# Tuning an antibody against a bacterial resolvase domain

How does an antibody grip a surface where small nonpolar side chains and exposed backbone lie beside charges of both signs? That is the problem this bacterial resolvase domain poses. All structures and outcomes here are computer predictions, and real binding may differ.

Target: MARIGYARVSSVGQSLGTQIAKLAACDKIYQETQSGTTAKRPQLAACLEYLREGDTLVVTRLDRLARSTYHLCQIAAELTRKQVDLHVLDQQINTHDATGRLVFHMLGAIAQFETELRAERQMDGIRLGSRLWET

Starting antibody: VH: QVQLVQSGAEVKKPGSSVKVSCKASGGTLYIYKVSWVRQAPGQGLEWMGRIIPAAGEINYAQKFQGRVTITADESTSTAYMELSSLRSEDTAVYYCASHGPPIVGGVDGINIWGQGTMVTVSS VL: DIQMTQSPSSLSASVGDRVTITCRASQGISRLTAWYQQKPGKAPKLLIYDINKLQTGVPSRFSGSGSGTDFTFTISSLQPEDIATYYCQQHYNGVLTFGGGTKVEIK

Predicted structure:
């Protein structure tokens, strides 16, 4: 079982060294050096693909994983599906304890609710033309 | 770029302790993982334990639990391994070895080795 | 701690031969299997990490593969400079374990 880190730095003024130091215990670290305005995250996608059952994804803060509640919930749903734990170092979220598991289950439930809501909108004939812009 | 320089050879009596140092030059040990590996004459490699200074994490091989103590001094970029209750079968070359943070695209095996420290235990 | 069973303990082959060394873990699988070469009087040298990734400067005749508890190291065409002892190493839950080593010689 591996501890897999994900680090994201903005292109301006942030020290990669600080996040990397906090992730020093990880067995592998995926990092992105993208600006805060781009939606593309190829290293996050590679990280999520690499994760397997029993691994732990480690980040310093939740805002390194996602910029929106919706995206965070989608990531949480993916981790739940893969049986991958989450550890957020600076925010005291760890799915190895009951509080962390509660947070994780809530994120998964929100993702499922959003999926059902989108299905209802499509059944009503409503166009969801802005969803690509939310990322 | 980081090089590991170990303290010199030691001759010890059974029942005593030995403390081997491992100093990083050309960089810092803070974000590195530092392992101690020994090799008795004519024998294979034996991992003893590891410290990750930035995380405050220390792991020991079960065989050495209770006899080995691994520490690091971040201000001097030096790791230490102390082995107590020495026996003649503890005669070996002791290596410190490390690698930096395993960032994808970088090396994440043990790629930096000290020169080794011969510890001889004899009456 | 994991036991690593490395085989064979020694082998002898001709220049140009394919050489295969195996390593079996007693339990648990890490994707962090590594292979090392050690020549007499020298510290070990990393050849392969993450099961199958070549360290910089390592000739392409060296390769690694494996999954589950079984891992394989291959020299596709043995060269005279490959005389050495080879070790597998696995990492699991913060604990590292080396195999017993395989001494490779030329006939």
């Amino acid at each position: 079982m591996a501890r897999i880190g994900y680090a994201r730095v903005s292109s301006v003024g942030q020290s990669l060294g600080t996040q990397i130091a906090k992730l020093a215990a990880c067995d592998k670290i995926y990092q992105e050096t993208q600006s805060g305005t781009t939606a593309k995250r190829p290293q996050l996608a590679a990280c999520l693909e690499y994760l397997r059952e029993g691994d732990t994804l480690v980040v310093t803060r939740l805002d390194r994983l996602a910029r929106s509640t919706y995206h965070l919930c989608q990531i949480a749903a993916e981790l739940t599906r893969k049986q991958v734990d989450l550890h957020v170092l600076d925010q005291q979220i760890n799915t190895h304890d009951a509080t962390g598991r509660l947070v994780f289950h809530m994120l998964g439930a929100i993702a499922q609710f959003e999926t059902e809501l989108r299905a209802e909108r499509q059944m009503d004939g409503i166009r969801l033309g802005s969803r690509l812009w939310e990322t | 770029q980081v090089q590991l320089v170990q303290s010199g050879a030691e001759v010890k009596k059974p029942g005593s302790s030995v403390k081997v140092s491992c100093k990083a030059s050309g960089g810092t040990l803070y974000i590195y993982k530092v392992s101690w590996v020994r090799q008795a004459p004519g024998q294979g490699l034996e991992w003893m334990g590891r410290i990750i200074p930035a995380a405050g994490e220390i792991n020991y091989a079960q065989k050495f639990q209770g006899r080995v103590t691994i520490t690091a001094d971040e201000s001097t970029s030096t790791a230490y391994m102390e082995l107590s209750s020495l026996r003649s079968e503890d005669t070996a070359v002791y290596y410190c070895a490390s690698h930096g943070p395993p960032i994808v695209g970088g090396v994440d095996g043990i790629n930096i080795w000290g020169q080794g420290t011969m510890v001889t235990v004899s009456s | 701690d994991i036991q690593m069973t490395q085989s064979p303990s020694s082998l002898s082959a001709s220049v140009g031969d394919r050489v295969t060394i195996t390593c079996r873990a007693s339990q648990g699988i890490s994707r962090l299997t590594a292979w090392y070469q050690q020549k007499p009087g020298k510290a070990p040298k990393l050849l392969i990490y993450d099961i199958n990734k070549l360290q910089t400067g390592v000739p392409s005749r060296f390769s690694g593969s494996g999954s589950g508890t079984d891992f394989t190291f291959t020299i596709s065409s043995l060269q005279p400079e490959d005389i050495a002892t080879y070790y597998c190493q696995q990492h699991y839950n913060g604990v590292l374990t080396f195999g017993g080593g395989t001494k490779v010689e030329i006939k």

Numbering is sequential along each chain. Antibody residues are marked VH or VL, and all others belong to the target.

## Candidate 1

What happens when VH p.Lys33Phe, VH p.Asp108Asn and VL p.Arg31Ala enter the starting design together?

The candidate is expected to bind about as well, so the start remains the running best. VH Phe33 trades a hydrogen bond to the Cys26 backbone for contact with Ala24. VH Asn108 loses the salt bridge to Lys28, and VL Ala31 lets go of Tyr50, Arg52 and Asp55. Salt bridges elsewhere to Arg3 and Lys28 vanish too, but relief from like charges near Arg3 and Arg52 may compensate.

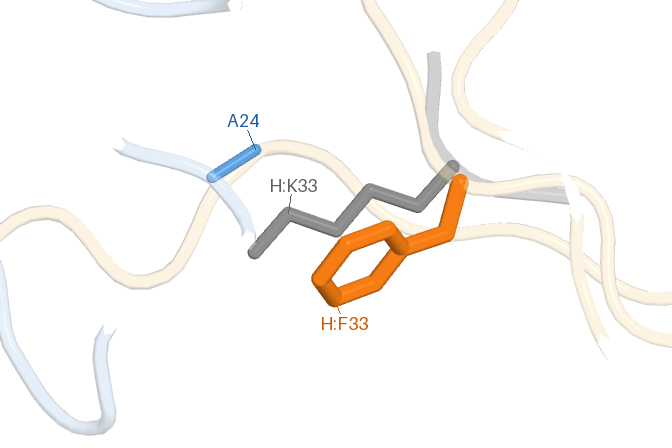
VH p.Lys33Phe beside Ala24, with the old binder overlaid on the new pose, the old side chain gray, the new orange and the target blue. Here and below, any dashes link polar atoms that lie close in one sampled model; the text counts only contacts that most of the models share.

## Candidate 2

How does VH p.Ala54Ser in CDR-H2 fare?

This is expected to be a stronger binder and becomes the running best. Alanine only grazes Ala21 and Ala24, whereas serine rests against Ala21 and hydrogen-bonds to its backbone. A hydroxyl probably suits this helix by adding a polar contact with little bulk.

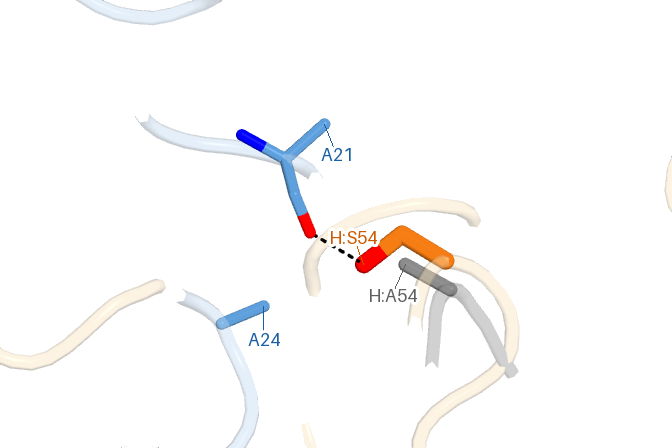
VH p.Ala54Ser with Ala21 and Ala24.

## Candidate 3

What follows from reversing a CDR-L1 charge with VL p.Arg31Asp?

A stronger binder is expected, and the mutation is kept. Arginine contacts Tyr50 and pairs with Asp55, but lies against the similarly charged Arg52. Aspartate instead forms a salt bridge with Lys28 and a hydrogen bond to Tyr50. Replacing repulsion with attraction plausibly explains the gain, even though VL His91 loses its hold on Asp27.

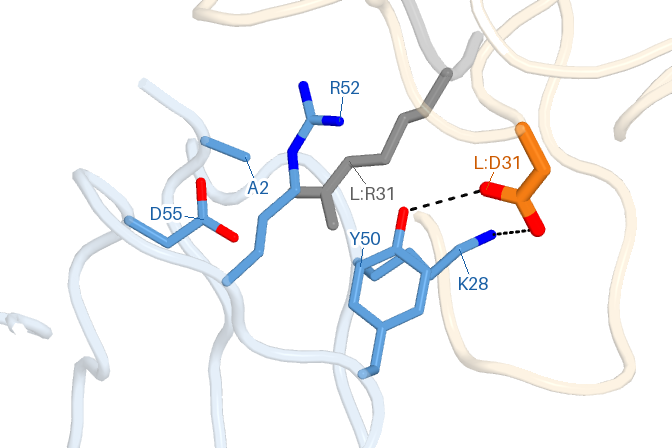
VL p.Arg31Asp with Lys28, Tyr50, Arg52 and Asp55.

## Candidate 4

What does VH p.Ser54Asn do?

It is expected to make a weaker binder, so serine stays. Asparagine still hydrogen-bonds to the Ala21 backbone but no longer nestles against that residue, and VH Glu57 loses contact with Ala25. Taken with alanine, this suggests that the position needs both a hydrogen bond and a compact fit.

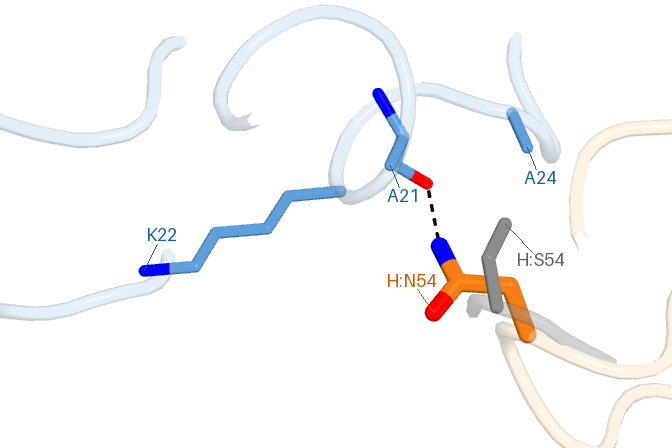
VH p.Ser54Asn with Ala21, Lys22 and Ala24.

## Candidate 5

How do VH p.Ile52Val, VL p.Ser30Asn and VL p.Tyr92Val behave together?

The result is expected to be a stronger binder, and all three carry forward. VH Val52 preserves contact with Ala24 and Ala25. VL Asn30 settles against Tyr50 and Arg52, which serine merely brushes, and hydrogen-bonds to Arg52. VL Val92 still touches Met1 but gives up tyrosine's hydrogen bonds to Arg52, Asp55 and the Met1 and Ala2 backbone. VL Asn93 gains one to Arg3. The light-chain loops may fit better overall, but no single mutation can be credited.

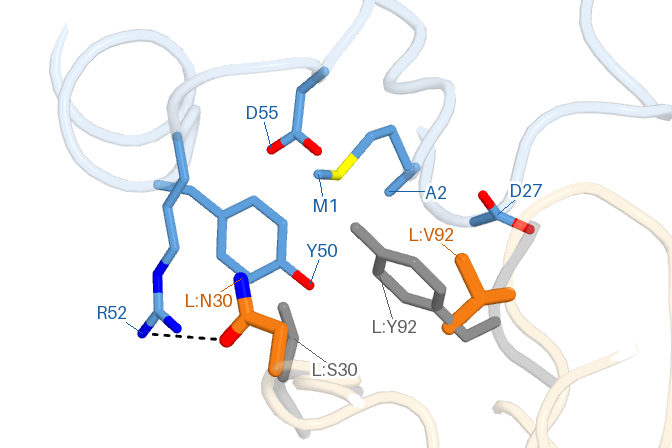
VL p.Tyr92Val and VL p.Ser30Asn with Met1, Ala2, Tyr50, Arg52 and Asp55.

## Candidate 6

What comes of combining VH p.Tyr32Arg, VL p.Gln55His and VL p.His91Ser?

Expected binding is about the same, and the running best stands. Neither VH 32 nor VL 55 engages the target consistently, before or after, and VL 91 only skims Asp27 with either side chain.

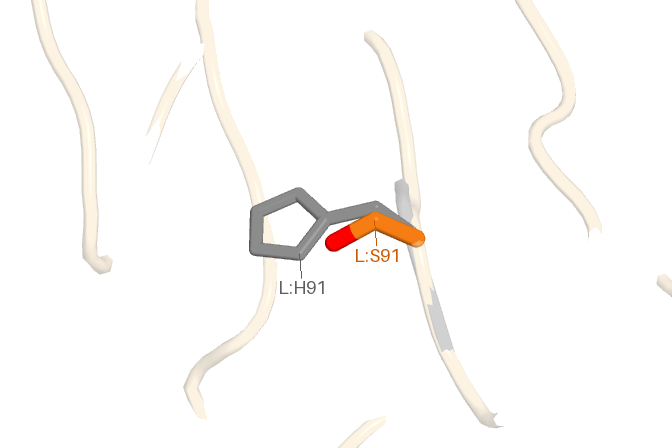
VL p.His91Ser, with no target residue near enough to draw.

## Candidate 7

Does VL p.Lys53Thr in CDR-L2 alter binding?

The candidate is expected to be a comparable binder and is not adopted. Neither lysine nor threonine makes lasting contact with the target. VL Asn93 loses its hydrogen bond to Arg3, at no evident cost.

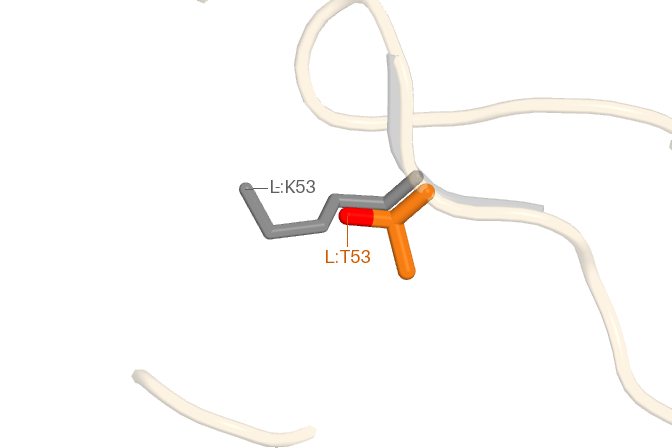
VL p.Lys53Thr, with no target residue in drawing range.

## Candidate 8

What does VL p.His91Ser do alone?

Expected strength is essentially unchanged, so histidine stays. Both residues lie at the fringe of Asp27. The starting design's hydrogen bond here has been absent since candidate 3, which probably leaves little to lose.

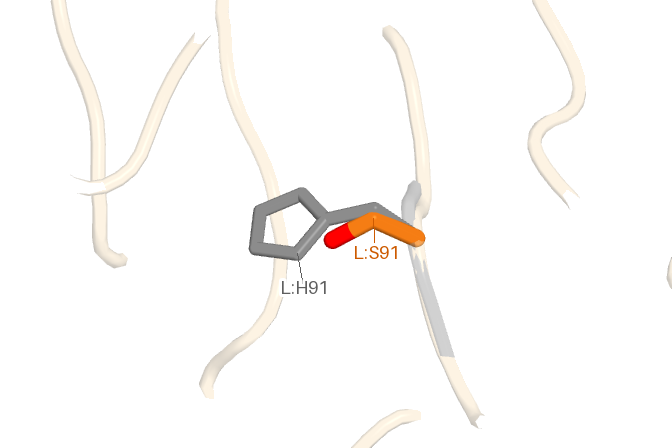
VL p.His91Ser, with no target residue close enough to show.

## Candidate 9

Where do VH p.Ile103Val, VL p.Asn30His and VL p.Val92Ser leave the design?

They are expected to give a similar binder, and none is kept. VH Val103 retains contact with Ile20 and Gln31. VL His30 still lies against Tyr50 and Arg52, but its hydrogen bond goes to Asp55 instead of Arg52. VL Ser92 exchanges nonpolar contact with Met1 for a hydrogen bond to its backbone. These look like even trades.

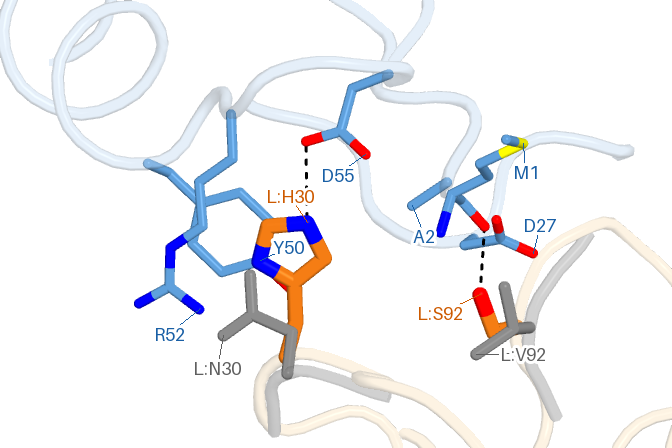
VL p.Asn30His and VL p.Val92Ser with Met1, Tyr50, Arg52 and Asp55.

## Candidate 10

What is the effect of VL p.Leu32Arg in CDR-L1?

Neither a stronger nor a weaker binder is expected, and leucine remains. Arginine keeps contact with Asp27, loses it with Lys28 and adds a hydrogen bond to Tyr50. No salt bridge to Asp27 appears: a nearby opposite charge does not guarantee one.

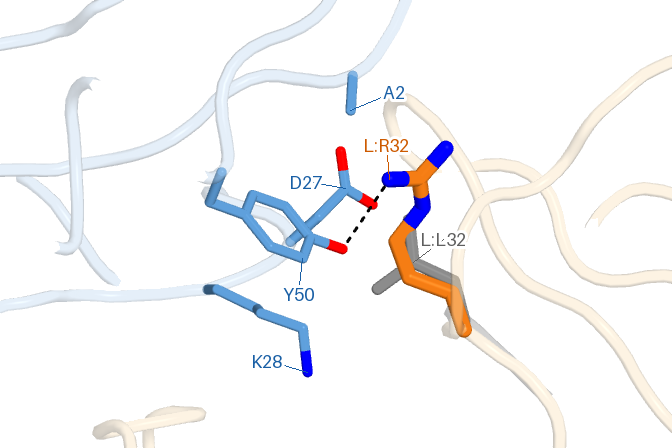
VL p.Leu32Arg with Asp27, Lys28 and Tyr50.

## Candidate 11

How does the trio of VH p.Arg50Leu, VH p.Asp108Ser and VL p.Asn30Ser compare?

It is expected to match the running best, which stays in place. VH Leu50 removes a positive charge near Arg3, while VH Ser108 forfeits the Lys28 salt bridge. VL Ser30 hydrogen-bonds to Arg52 but lacks asparagine's close fit against it and Tyr50. Reduced repulsion may offset these losses.

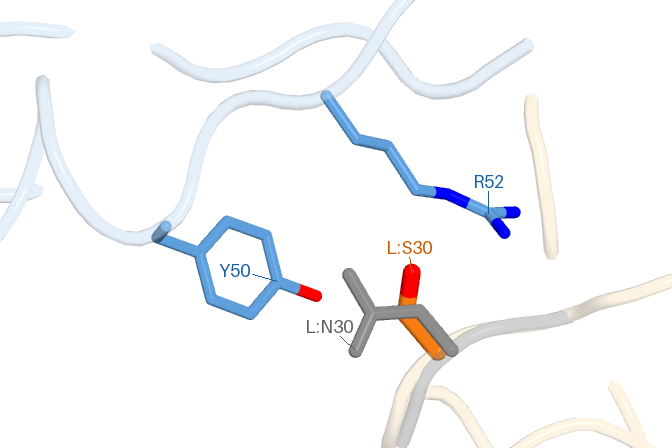
VL p.Asn30Ser with Tyr50 and Arg52.

## Candidate 12

What happens with VH p.Val104Asp in CDR-H3?

Binding is expected to stay roughly level, and valine is retained. Aspartate gives up contact with Lys28 and Tyr30 but hydrogen-bonds to the Gln31 backbone. VH Pro101 and VH Pro102 also shed contacts. The main-chain hydrogen bond to Ile29 survives, which may explain why so different a side chain is tolerated.

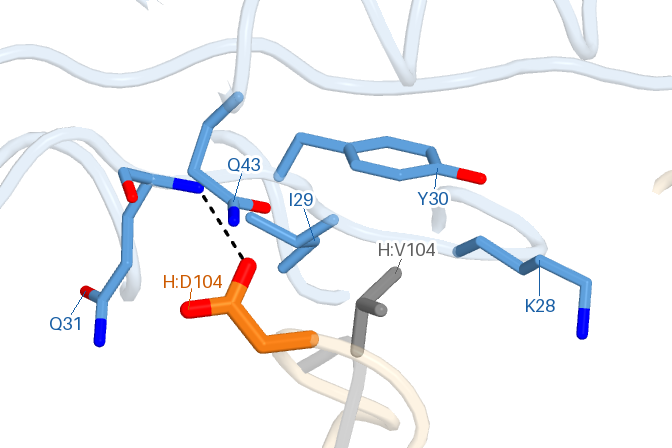
VH p.Val104Asp with Lys28, Ile29, Tyr30 and Gln31.

## Candidate 13

How does CDR-H2 respond to VH p.Val52Pro?

The candidate is expected to be a much weaker binder and is dropped. Valine, like isoleucine before it, covers Ala24 and Ala25, while proline scarcely reaches Ala25. VH Ser54 loses its close fit to Ala21, and VH Lys33 its contact with Ala25, although it and VH Pro53 now reach Ala24. Proline's constrained backbone probably reshapes the loop.

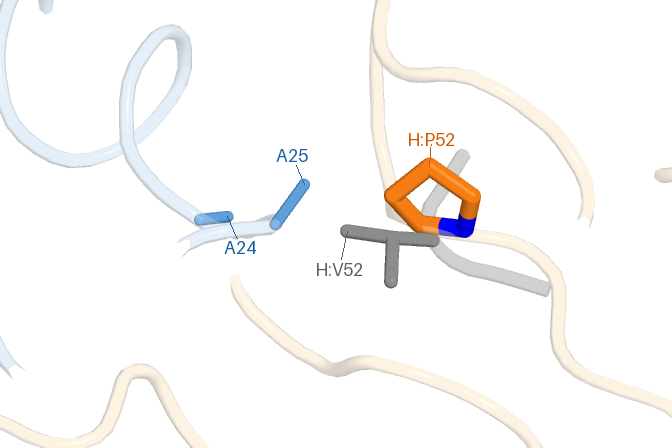
VH p.Val52Pro with Ala24 and Ala25.

## Candidate 14

What results from VH p.Pro101Tyr in CDR-H3?

A weaker binder is expected, so proline stays. Tyrosine keeps contact with Ile20 and adds Ala24, but VH Ile31 parts from Ala21 and VH Lys33 from Ala25. The larger ring may push CDR-H1 away from the target.

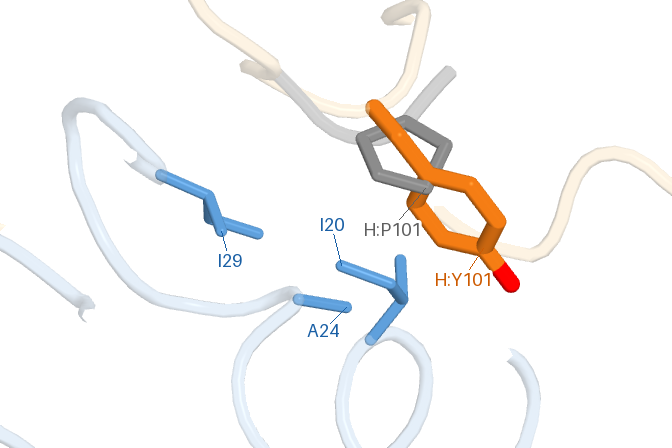
VH p.Pro101Tyr with Ile20, Ala24 and Ile29.

## What this target wants

Candidate 5 is the overall best, with a confidently modelled interface, and is expected to be a much stronger binder than the start. It carries VH p.Ile52Val and p.Ala54Ser, plus VL p.Ser30Asn, p.Arg31Asp and p.Tyr92Val.

Final antibody: VH: QVQLVQSGAEVKKPGSSVKVSCKASGGTLYIYKVSWVRQAPGQGLEWMGRIVPSAGEINYAQKFQGRVTITADESTSTAYMELSSLRSEDTAVYYCASHGPPIVGGVDGINIWGQGTMVTVSS VL: DIQMTQSPSSLSASVGDRVTITCRASQGINDLTAWYQQKPGKAPKLLIYDINKLQTGVPSRFSGSGSGTDFTFTISSLQPEDIATYYCQQHVNGVLTFGGGTKVEIK

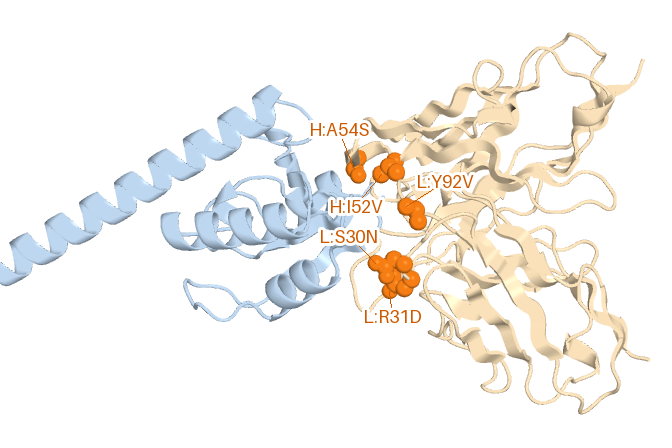
The final complex, with the target pale blue, the binder pale orange and side chains that differ from the start as orange spheres.

Along the stretch from Ile20 to Ala25, the predictions favor compact side chains: a branched nonpolar residue at VH 52, serine at VH 54 and proline at VH 101. At the neighboring strand, they favor a CDR-H3 whose main chain pairs with Ile29 through VH 102 and VH 104, with some freedom in the side chain at 104.

Around Lys28, Tyr50 and Arg52, they favor aspartate at VL 31 and accommodate several polar residues at VL 30. VH Asp108 and VL Asp50 also pair with Lys28, and VH Glu57 with Arg3, though their individual worth is untested.

The predictions argue against proline at VH 52, extra bulk at VH 54 or VH 101, and arginine at VL 31 beside the target's Arg52.